Side-chain changes in a minibinder against a tail assembly chaperone

The starting design is a helical minibinder of 74 residues that lays its second and fourth helices against a largely helical surface of a tail assembly chaperone from Gammaproteobacteria. All structures here are modeled rather than measured, so every effect on binding is a prediction.

Target sequence: MAKTPKSKETQKASTTQEDSNTPEVPKPTKVSLLDVKAGSLVSEIRDDTVSFYHNGEEFEVDIRIKQLPFEVTDDLHKRMNNKEDVTFEWISKALVDDKGDRLFTEQQVRDTFVQAMGSAIFDKVWGLDNIKKAVEKEAAKKKKVS

Starting design: GAIEKAKEFLDTGEGPHFAIINAIEYIIIAIENGDDDEEIFKEAREYFKEALKKATGLSDSLKELIKKIIELLQ

On binder helix 2, Phe18 and Ile21 rest against target Met80, while Ile21, Ile24 and Glu25 gather around target Trp126. Further along, Ile28 meets target Val135, and Ile31 and Glu32 lie against target Glu138. Binder His17 and loop residue Ser59 both hydrogen bond to target Asp123. On helix 4, Leu62, Leu65, Ile69 and Leu72 follow the target surface from Leu128 to Ala139, and Lys68 forms a salt bridge with target Glu136.

Each variant is built on and compared with the baseline, the best design up to that point. All changes are in the binder, and residues numbered above 74 belong to the target.

1. With E32K, L65M and L72Q, predicted binding goes down sharply. In the baseline, Glu32 sits beside the like-charged target Glu138, Leu65 covers Ile131, Lys132 and Val135, and Leu72 lies against Glu138 and Ala139. The variant cannot be placed reliably on the target. Replacing both helix 4 leucines may disrupt the nonpolar face, but the three effects cannot be separated.

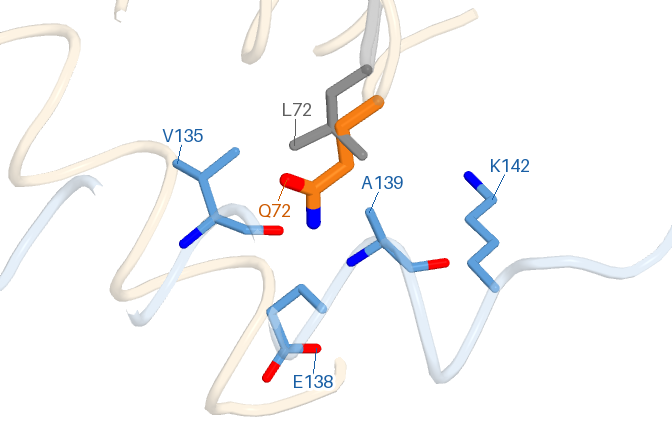
L72Q near target Val135, Glu138, Ala139 and Lys142, with the old side chain in gray, the new one in orange and target residues in blue. The close-ups each come from a single predicted structure, whose polar contacts are dashed; only those that persist from model to model count as bonds in the text.

2. L72H is predicted to weaken binding greatly. Histidine keeps the contact with target Glu138 and the backbone hydrogen bond to Lys142, but trades Ala139 for Lys142 as a packing partner. Binder Gln74 also loses its hydrogen bond to Lys142. A flat, polar ring probably suits the small nonpolar surface of Ala139 less well than leucine does.

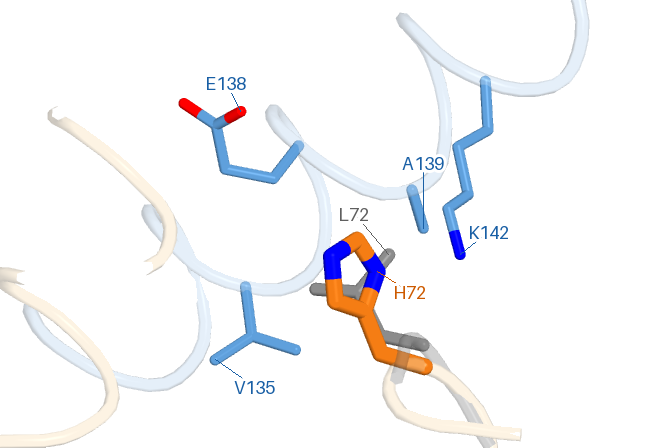
L72H with target Val135, Glu138, Ala139 and Lys142.

3. For L65V, predicted affinity improves over the baseline. Leucine reaches target Ile131, Lys132 and Val135, whereas the shorter valine sits against Leu128 and Lys132. On helix 2, Ile21 gains target Phe122 and Ile24 moves from Trp126 to Ile131, although Glu25 loses its hydrogen bond to Trp126. The smaller side chain may let both helices settle more comfortably. L65V joins the baseline.

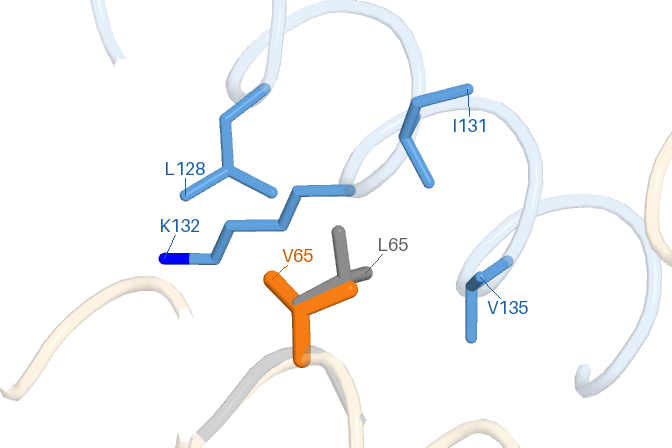
L65V with target Leu128, Ile131, Lys132 and Val135.

4. Checked in silico, E32N looks like a downgrade. Asparagine removes the like-charge pairing with target Glu138, but it is a carbon shorter and only grazes that residue. Distant contacts also lapse, including binder Phe9 with Asn81 and Phe18 with Lys83. The lost packing apparently outweighs any relief from repulsion.

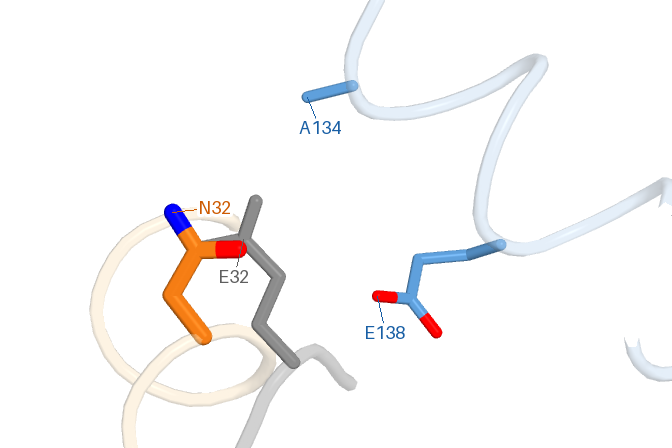
E32N with target Ala134 and Glu138.

5. With N22V, predicted binding stays about where it was. Asparagine lies at the fringe of target Met80 and Asn81, and valine makes a firmer nonpolar contact with Met80. Other contacts come and go, with binder His17 gaining Phe122 and Ile28 losing Val135, so the gains and losses may cancel. The baseline keeps Asn22.

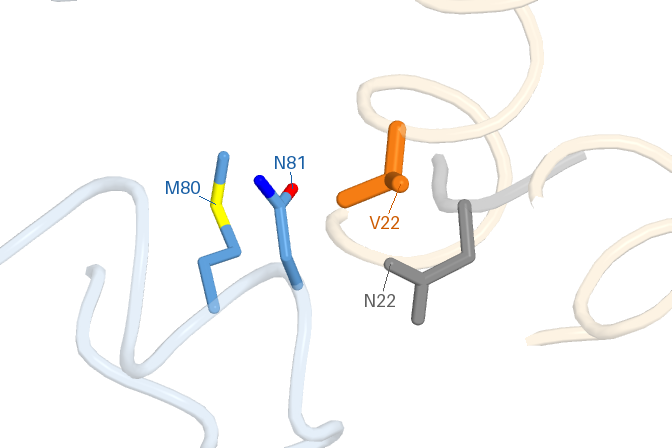
N22V with target Met80 and Asn81.

6. I21S, S61A and L72P together are predicted to weaken binding severely. Ile21 normally lies against target Phe122 and Trp126, Ser61 skims Leu128, and Leu72 spans Val135, Glu138 and Ala139. No dependable binding arrangement emerges for the variant. Serine offers the aromatic rings little surface and proline tends to break a helix, so either could contribute.

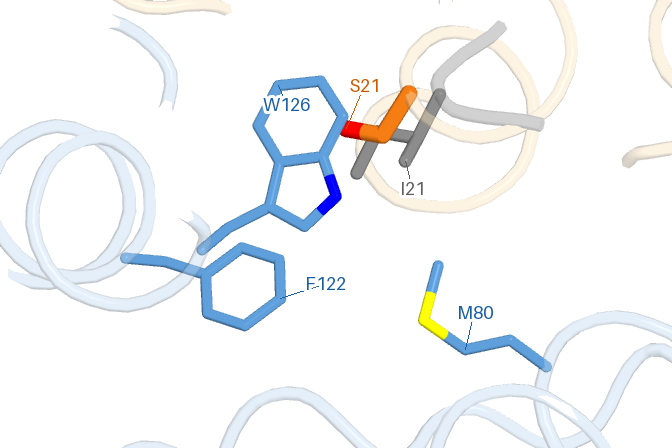
I21S with target Met80, Phe122 and Trp126.

7. For E32Q, predicted affinity shows no real departure from the baseline. Glutamine has the length of glutamate without its charge, and it stays against target Glu138. Taken with E32N, this suggests that maintaining that contact matters more than removing the repulsion. Glu32 is retained.

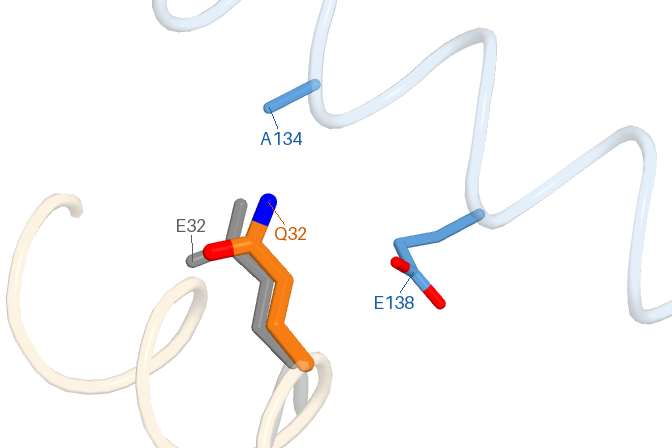
E32Q with target Ala134 and Glu138.

8. Modeled together, E32K, L62I and V65L look like a step down. Lys32 could in principle pair with target Glu138, yet it hardly reaches it. Ile62 keeps Leu128 but gives up Asp123. Leu65 returns to its original partners, and the contacts of Ile21 with Phe122 and Ile24 with Ile131 disappear. That reversal agrees with variant 3, though the other two changes may share the cost.

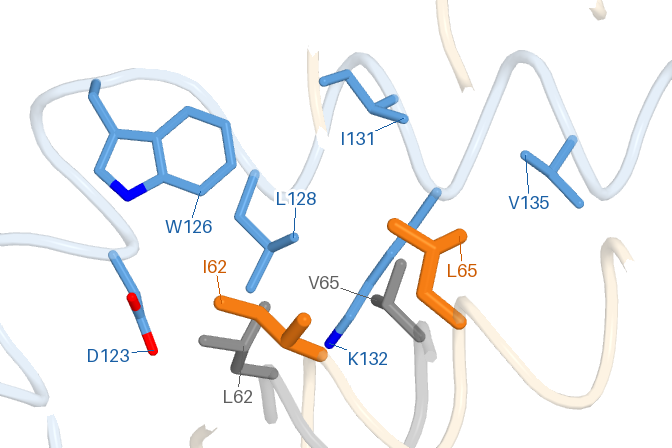
V65L and L62I with target Asp123, Trp126, Leu128, Ile131, Lys132 and Val135.

9. With I31V, computed binding holds roughly steady. Valine rests against target Glu138 as isoleucine does, so the extra carbon seems dispensable. Binder Ile28 loses Val135 and Leu62 loses Asp123, without an evident net effect. Ile31 stays in the baseline.

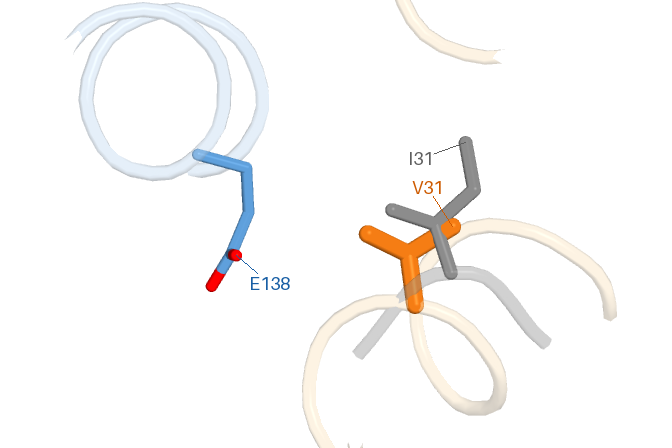
I31V with target Glu138.

10. T12Q, I31R and S59K are predicted to weaken binding substantially. In the baseline, Thr12 brushes target Lys83, Ile31 meets Glu138, and Ser59 fits against Ala120 while hydrogen bonding to Asp123. The variant's position on the target is uncertain, even though both new positive charges are introduced near acidic residues. Lysine may be too long for the space serine occupies, but its effect is not isolated.

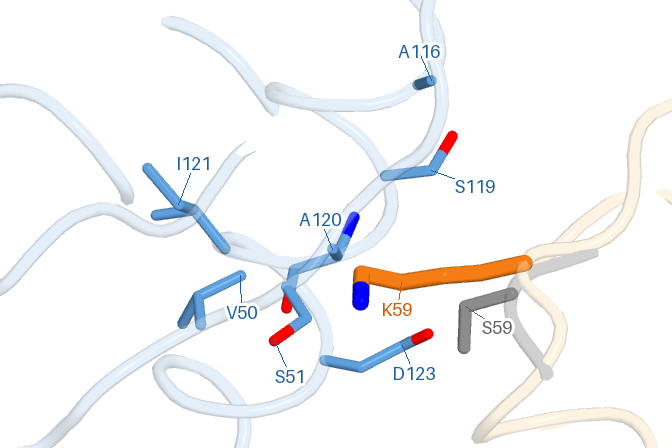
S59K with target Ser119, Ala120 and Asp123, the variant laid onto the earlier design's pose.

11. For I28A, predicted affinity declines from the baseline. Isoleucine lies against target Val135, whereas alanine scarcely reaches Val135 or Ile131. Binder Leu62 also loses its contact with Asp123. Cutting the side chain to a methyl group probably leaves this nonpolar patch poorly covered.

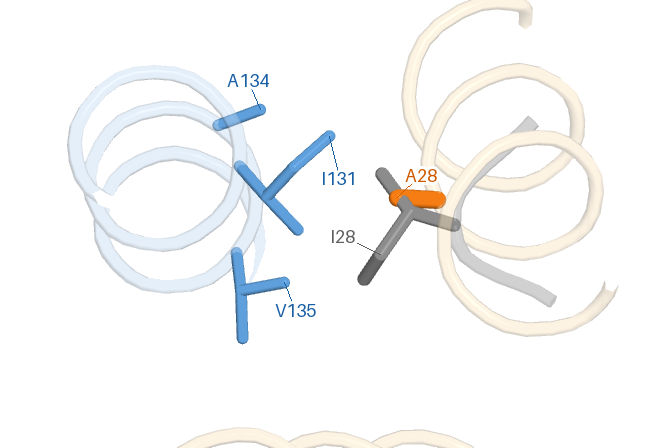
I28A with target Ile131, Ala134 and Val135.

12. In silico, the combination of E25D, S59R and Q74F looks like a major downgrade. Asp25 loses target Trp126 and finds no lasting partner, and Phe74 gives up the backbone hydrogen bond to Lys142. Arg59 leaves Ala120, forms a salt bridge with Asp123, hydrogen bonds to Ser119 and lies against Phe122 and Trp126. The binder shifts as a whole, with Phe18 leaving Met80 and Lys83 for His77 and Asn81. Arginine's new contacts may come at the expense of the overall fit, although the other changes could also be responsible.

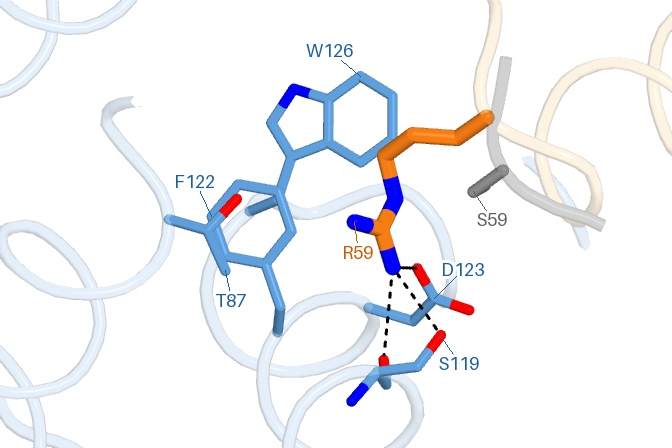
S59R with target Ser119, Phe122, Asp123 and Trp126, the old binder laid onto the new pose.

13. With L72W, predicted binding falls. Tryptophan keeps target Glu138 and Ala139, adds packing against Lys142 and hydrogen bonds to the Glu138 backbone, but loses leucine's contact with Val135. Binder Ile24 also moves from Ile131 back to Trp126. As with histidine, a rigid ring seems to fit here less well than leucine. Size alone is not the explanation, because the larger ring costs less.

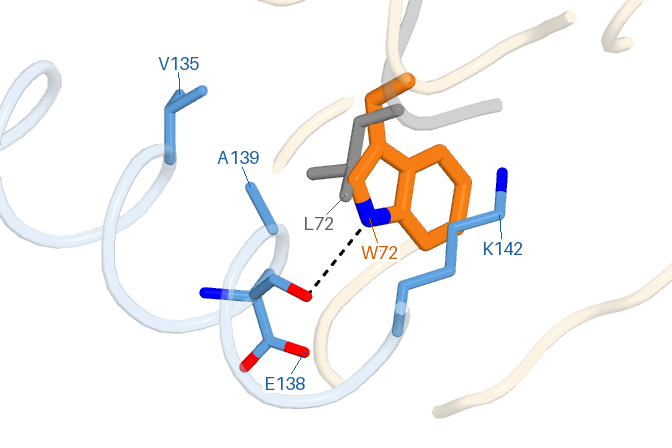
L72W with target Val135, Glu138, Ala139 and Lys142.

14. I21R is predicted to strengthen binding. Arginine preserves isoleucine's contacts with target Phe122 and Trp126 and adds a salt bridge with Asp123. Binder Glu25 regains its hydrogen bond to Trp126, while Phe18 loses Met80 and Leu62 loses Asp123. The likely advantage is that one long side chain can lie along the aromatic rings and also bring a positive charge to the adjacent aspartate. I21R joins L65V in the baseline.

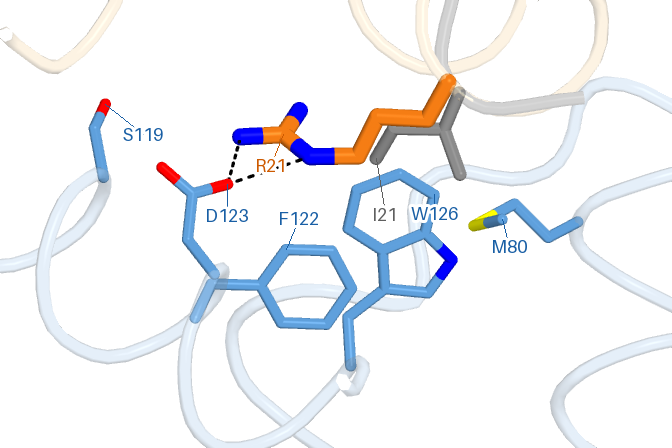
I21R with target Met80, Ser119, Phe122, Asp123 and Trp126.

15. For R21Y, G57N and S61I together, predicted affinity drops below the baseline. Tyr21 retains target Phe122 and Trp126 but replaces the Asp123 salt bridge with a hydrogen bond. Asn57 adds a hydrogen bond to Gln115, and Ile61 settles against Leu128, which serine only skims. Binder Ile28 loses Val135. The loss of the charge pair is a plausible cause, consistent with variant 14, but it is not tested separately here.

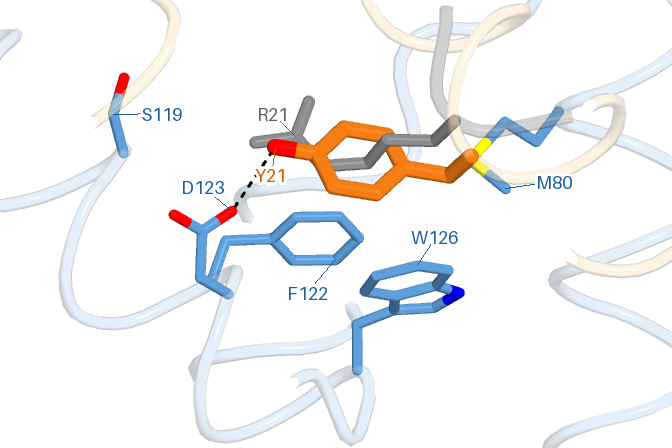
R21Y with target Met80, Ser119, Phe122, Asp123 and Trp126.

16. Checked in silico, N22L, I28M and I31M look like a setback. Leu22 meets target Met80, as Asn22 does in this baseline. Met28 keeps Val135 and adds Ala134, and Met31 stays against Glu138, although binder Glu32 loses its packing there. These contacts do not clearly explain the result. Two flexible methionines may be costlier to hold in place than the isoleucines they replace.

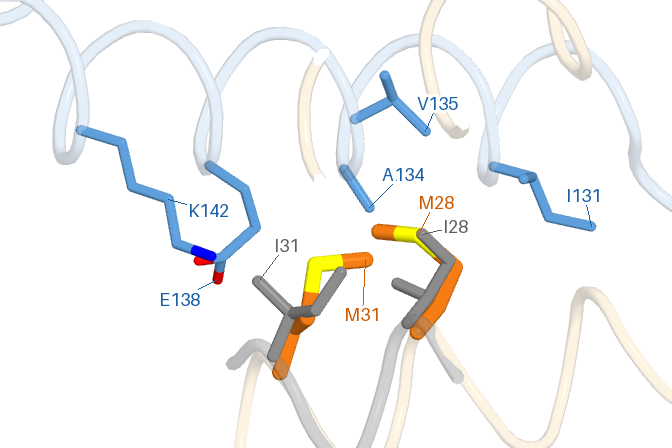
I28M and I31M with target Ile131, Ala134, Val135, Glu138 and Lys142.

17. With E25D alone, predicted binding goes down. Aspartate still touches target Trp126 but no longer hydrogen bonds to it, and a new contact between binder Leu72 and Lys142 does not compensate. The charge is unchanged, which points to shorter reach or to aspartate's poorer fit in a helix.

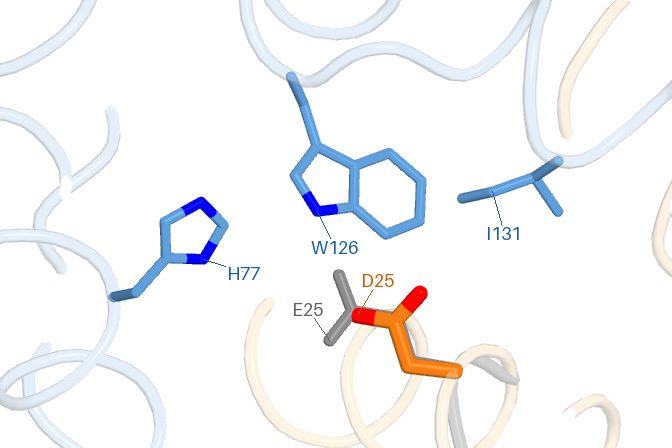
E25D with target His77, Trp126 and Ile131.

18. F18N, I24L and E25R together are predicted to strengthen binding. Phe18 lies against target Lys83, whereas Asn18 meets Met80 and hydrogen bonds to Thr87. Leu24 leaves Ile131 and only brushes Leu128. Arg25 gives up glutamate's contacts with Trp126 and stretches between His77 and Ile131. Elsewhere, binder Arg21 gains Met80, Ile28 gains Ala134, and Glu64 forms a salt bridge with Lys132. Reach at position 25 may matter more than the Trp126 hydrogen bond, but no single change can be credited. All three enter the baseline.

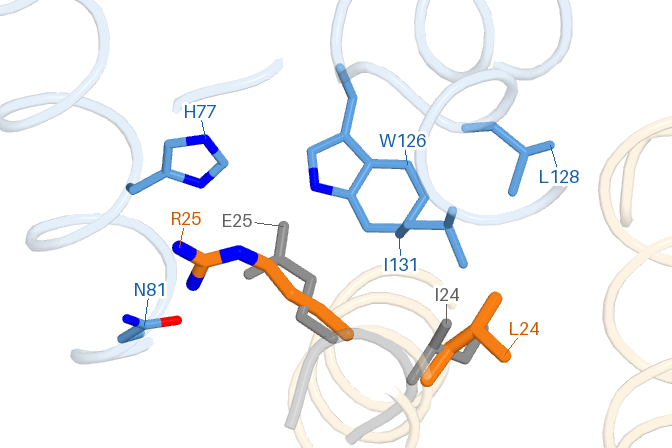
E25R and I24L with target His77, Asn81, Trp126, Leu128 and Ile131.

19. For I31V on this baseline, predicted affinity is essentially unchanged. Valine again preserves the contact with target Glu138, and the surrounding contacts hold. As in variant 9, either branched side chain seems adequate. Ile31 is retained.

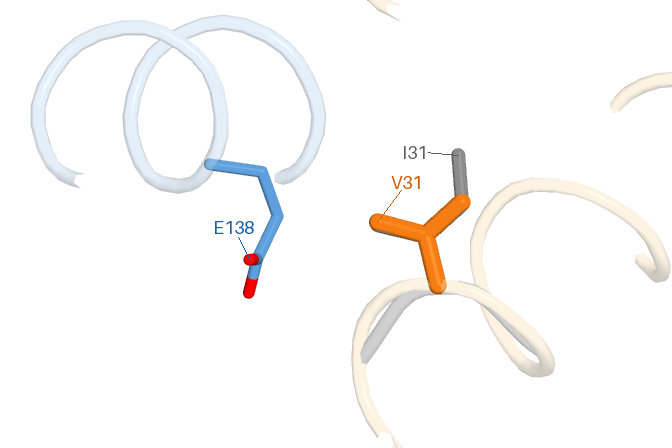
I31V beside target Glu138.

The best design overall is variant 18, which carries F18N, R21 from I21R, I24L, E25R and L65V. It is predicted to bind far better than the starting design, and its interface is modeled with confidence.

Final design: GAIEKAKEFLDTGEGPHNAIRNALRYIIIAIENGDDDEEIFKEAREYFKEALKKATGLSDSLKEVIKKIIELLQ

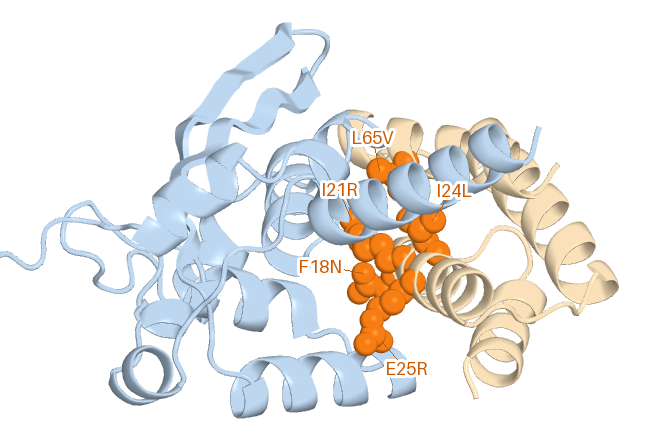
The final complex, with the target in pale blue, the binder in pale orange and the side chains that differ from the start as orange spheres.

The predictions favor a binder that covers the target's nonpolar stretch from Leu128 to Ala139 with branched aliphatic side chains. Position 28 needs enough bulk to reach Val135, and isoleucine supplies it. Valine is preferred to leucine at 65, against Leu128 and Lys132, and leucine is preferred to either ring tested at 72. Leu62 and Ile69 complete this surface, with Glu64 and Lys68 pairing with target Lys132 and Glu136 alongside it.

At target Phe122, Trp126 and Asp123, the predictions favor arginine at 21, which combines packing with a salt bridge. The small Ser59 also hydrogen bonds to Asp123, though it is never changed alone. Asn18, Leu24 and Arg25 are favored as a set, placing contacts on target Met80, Thr87, His77 and Ile131. There is some latitude for valine at 22 or 31 and for glutamine at 32.

The modeled results argue against shortening the side chain to aspartate at 25, alanine at 28 or asparagine at 32, and against histidine or tryptophan at 72. A nearby acidic target residue is not reason enough to add a positive charge, since every variant with one at 31, 32 or 59 is predicted to bind less well, albeit always alongside other changes. New contacts appear to help only when the rest of the interface still fits.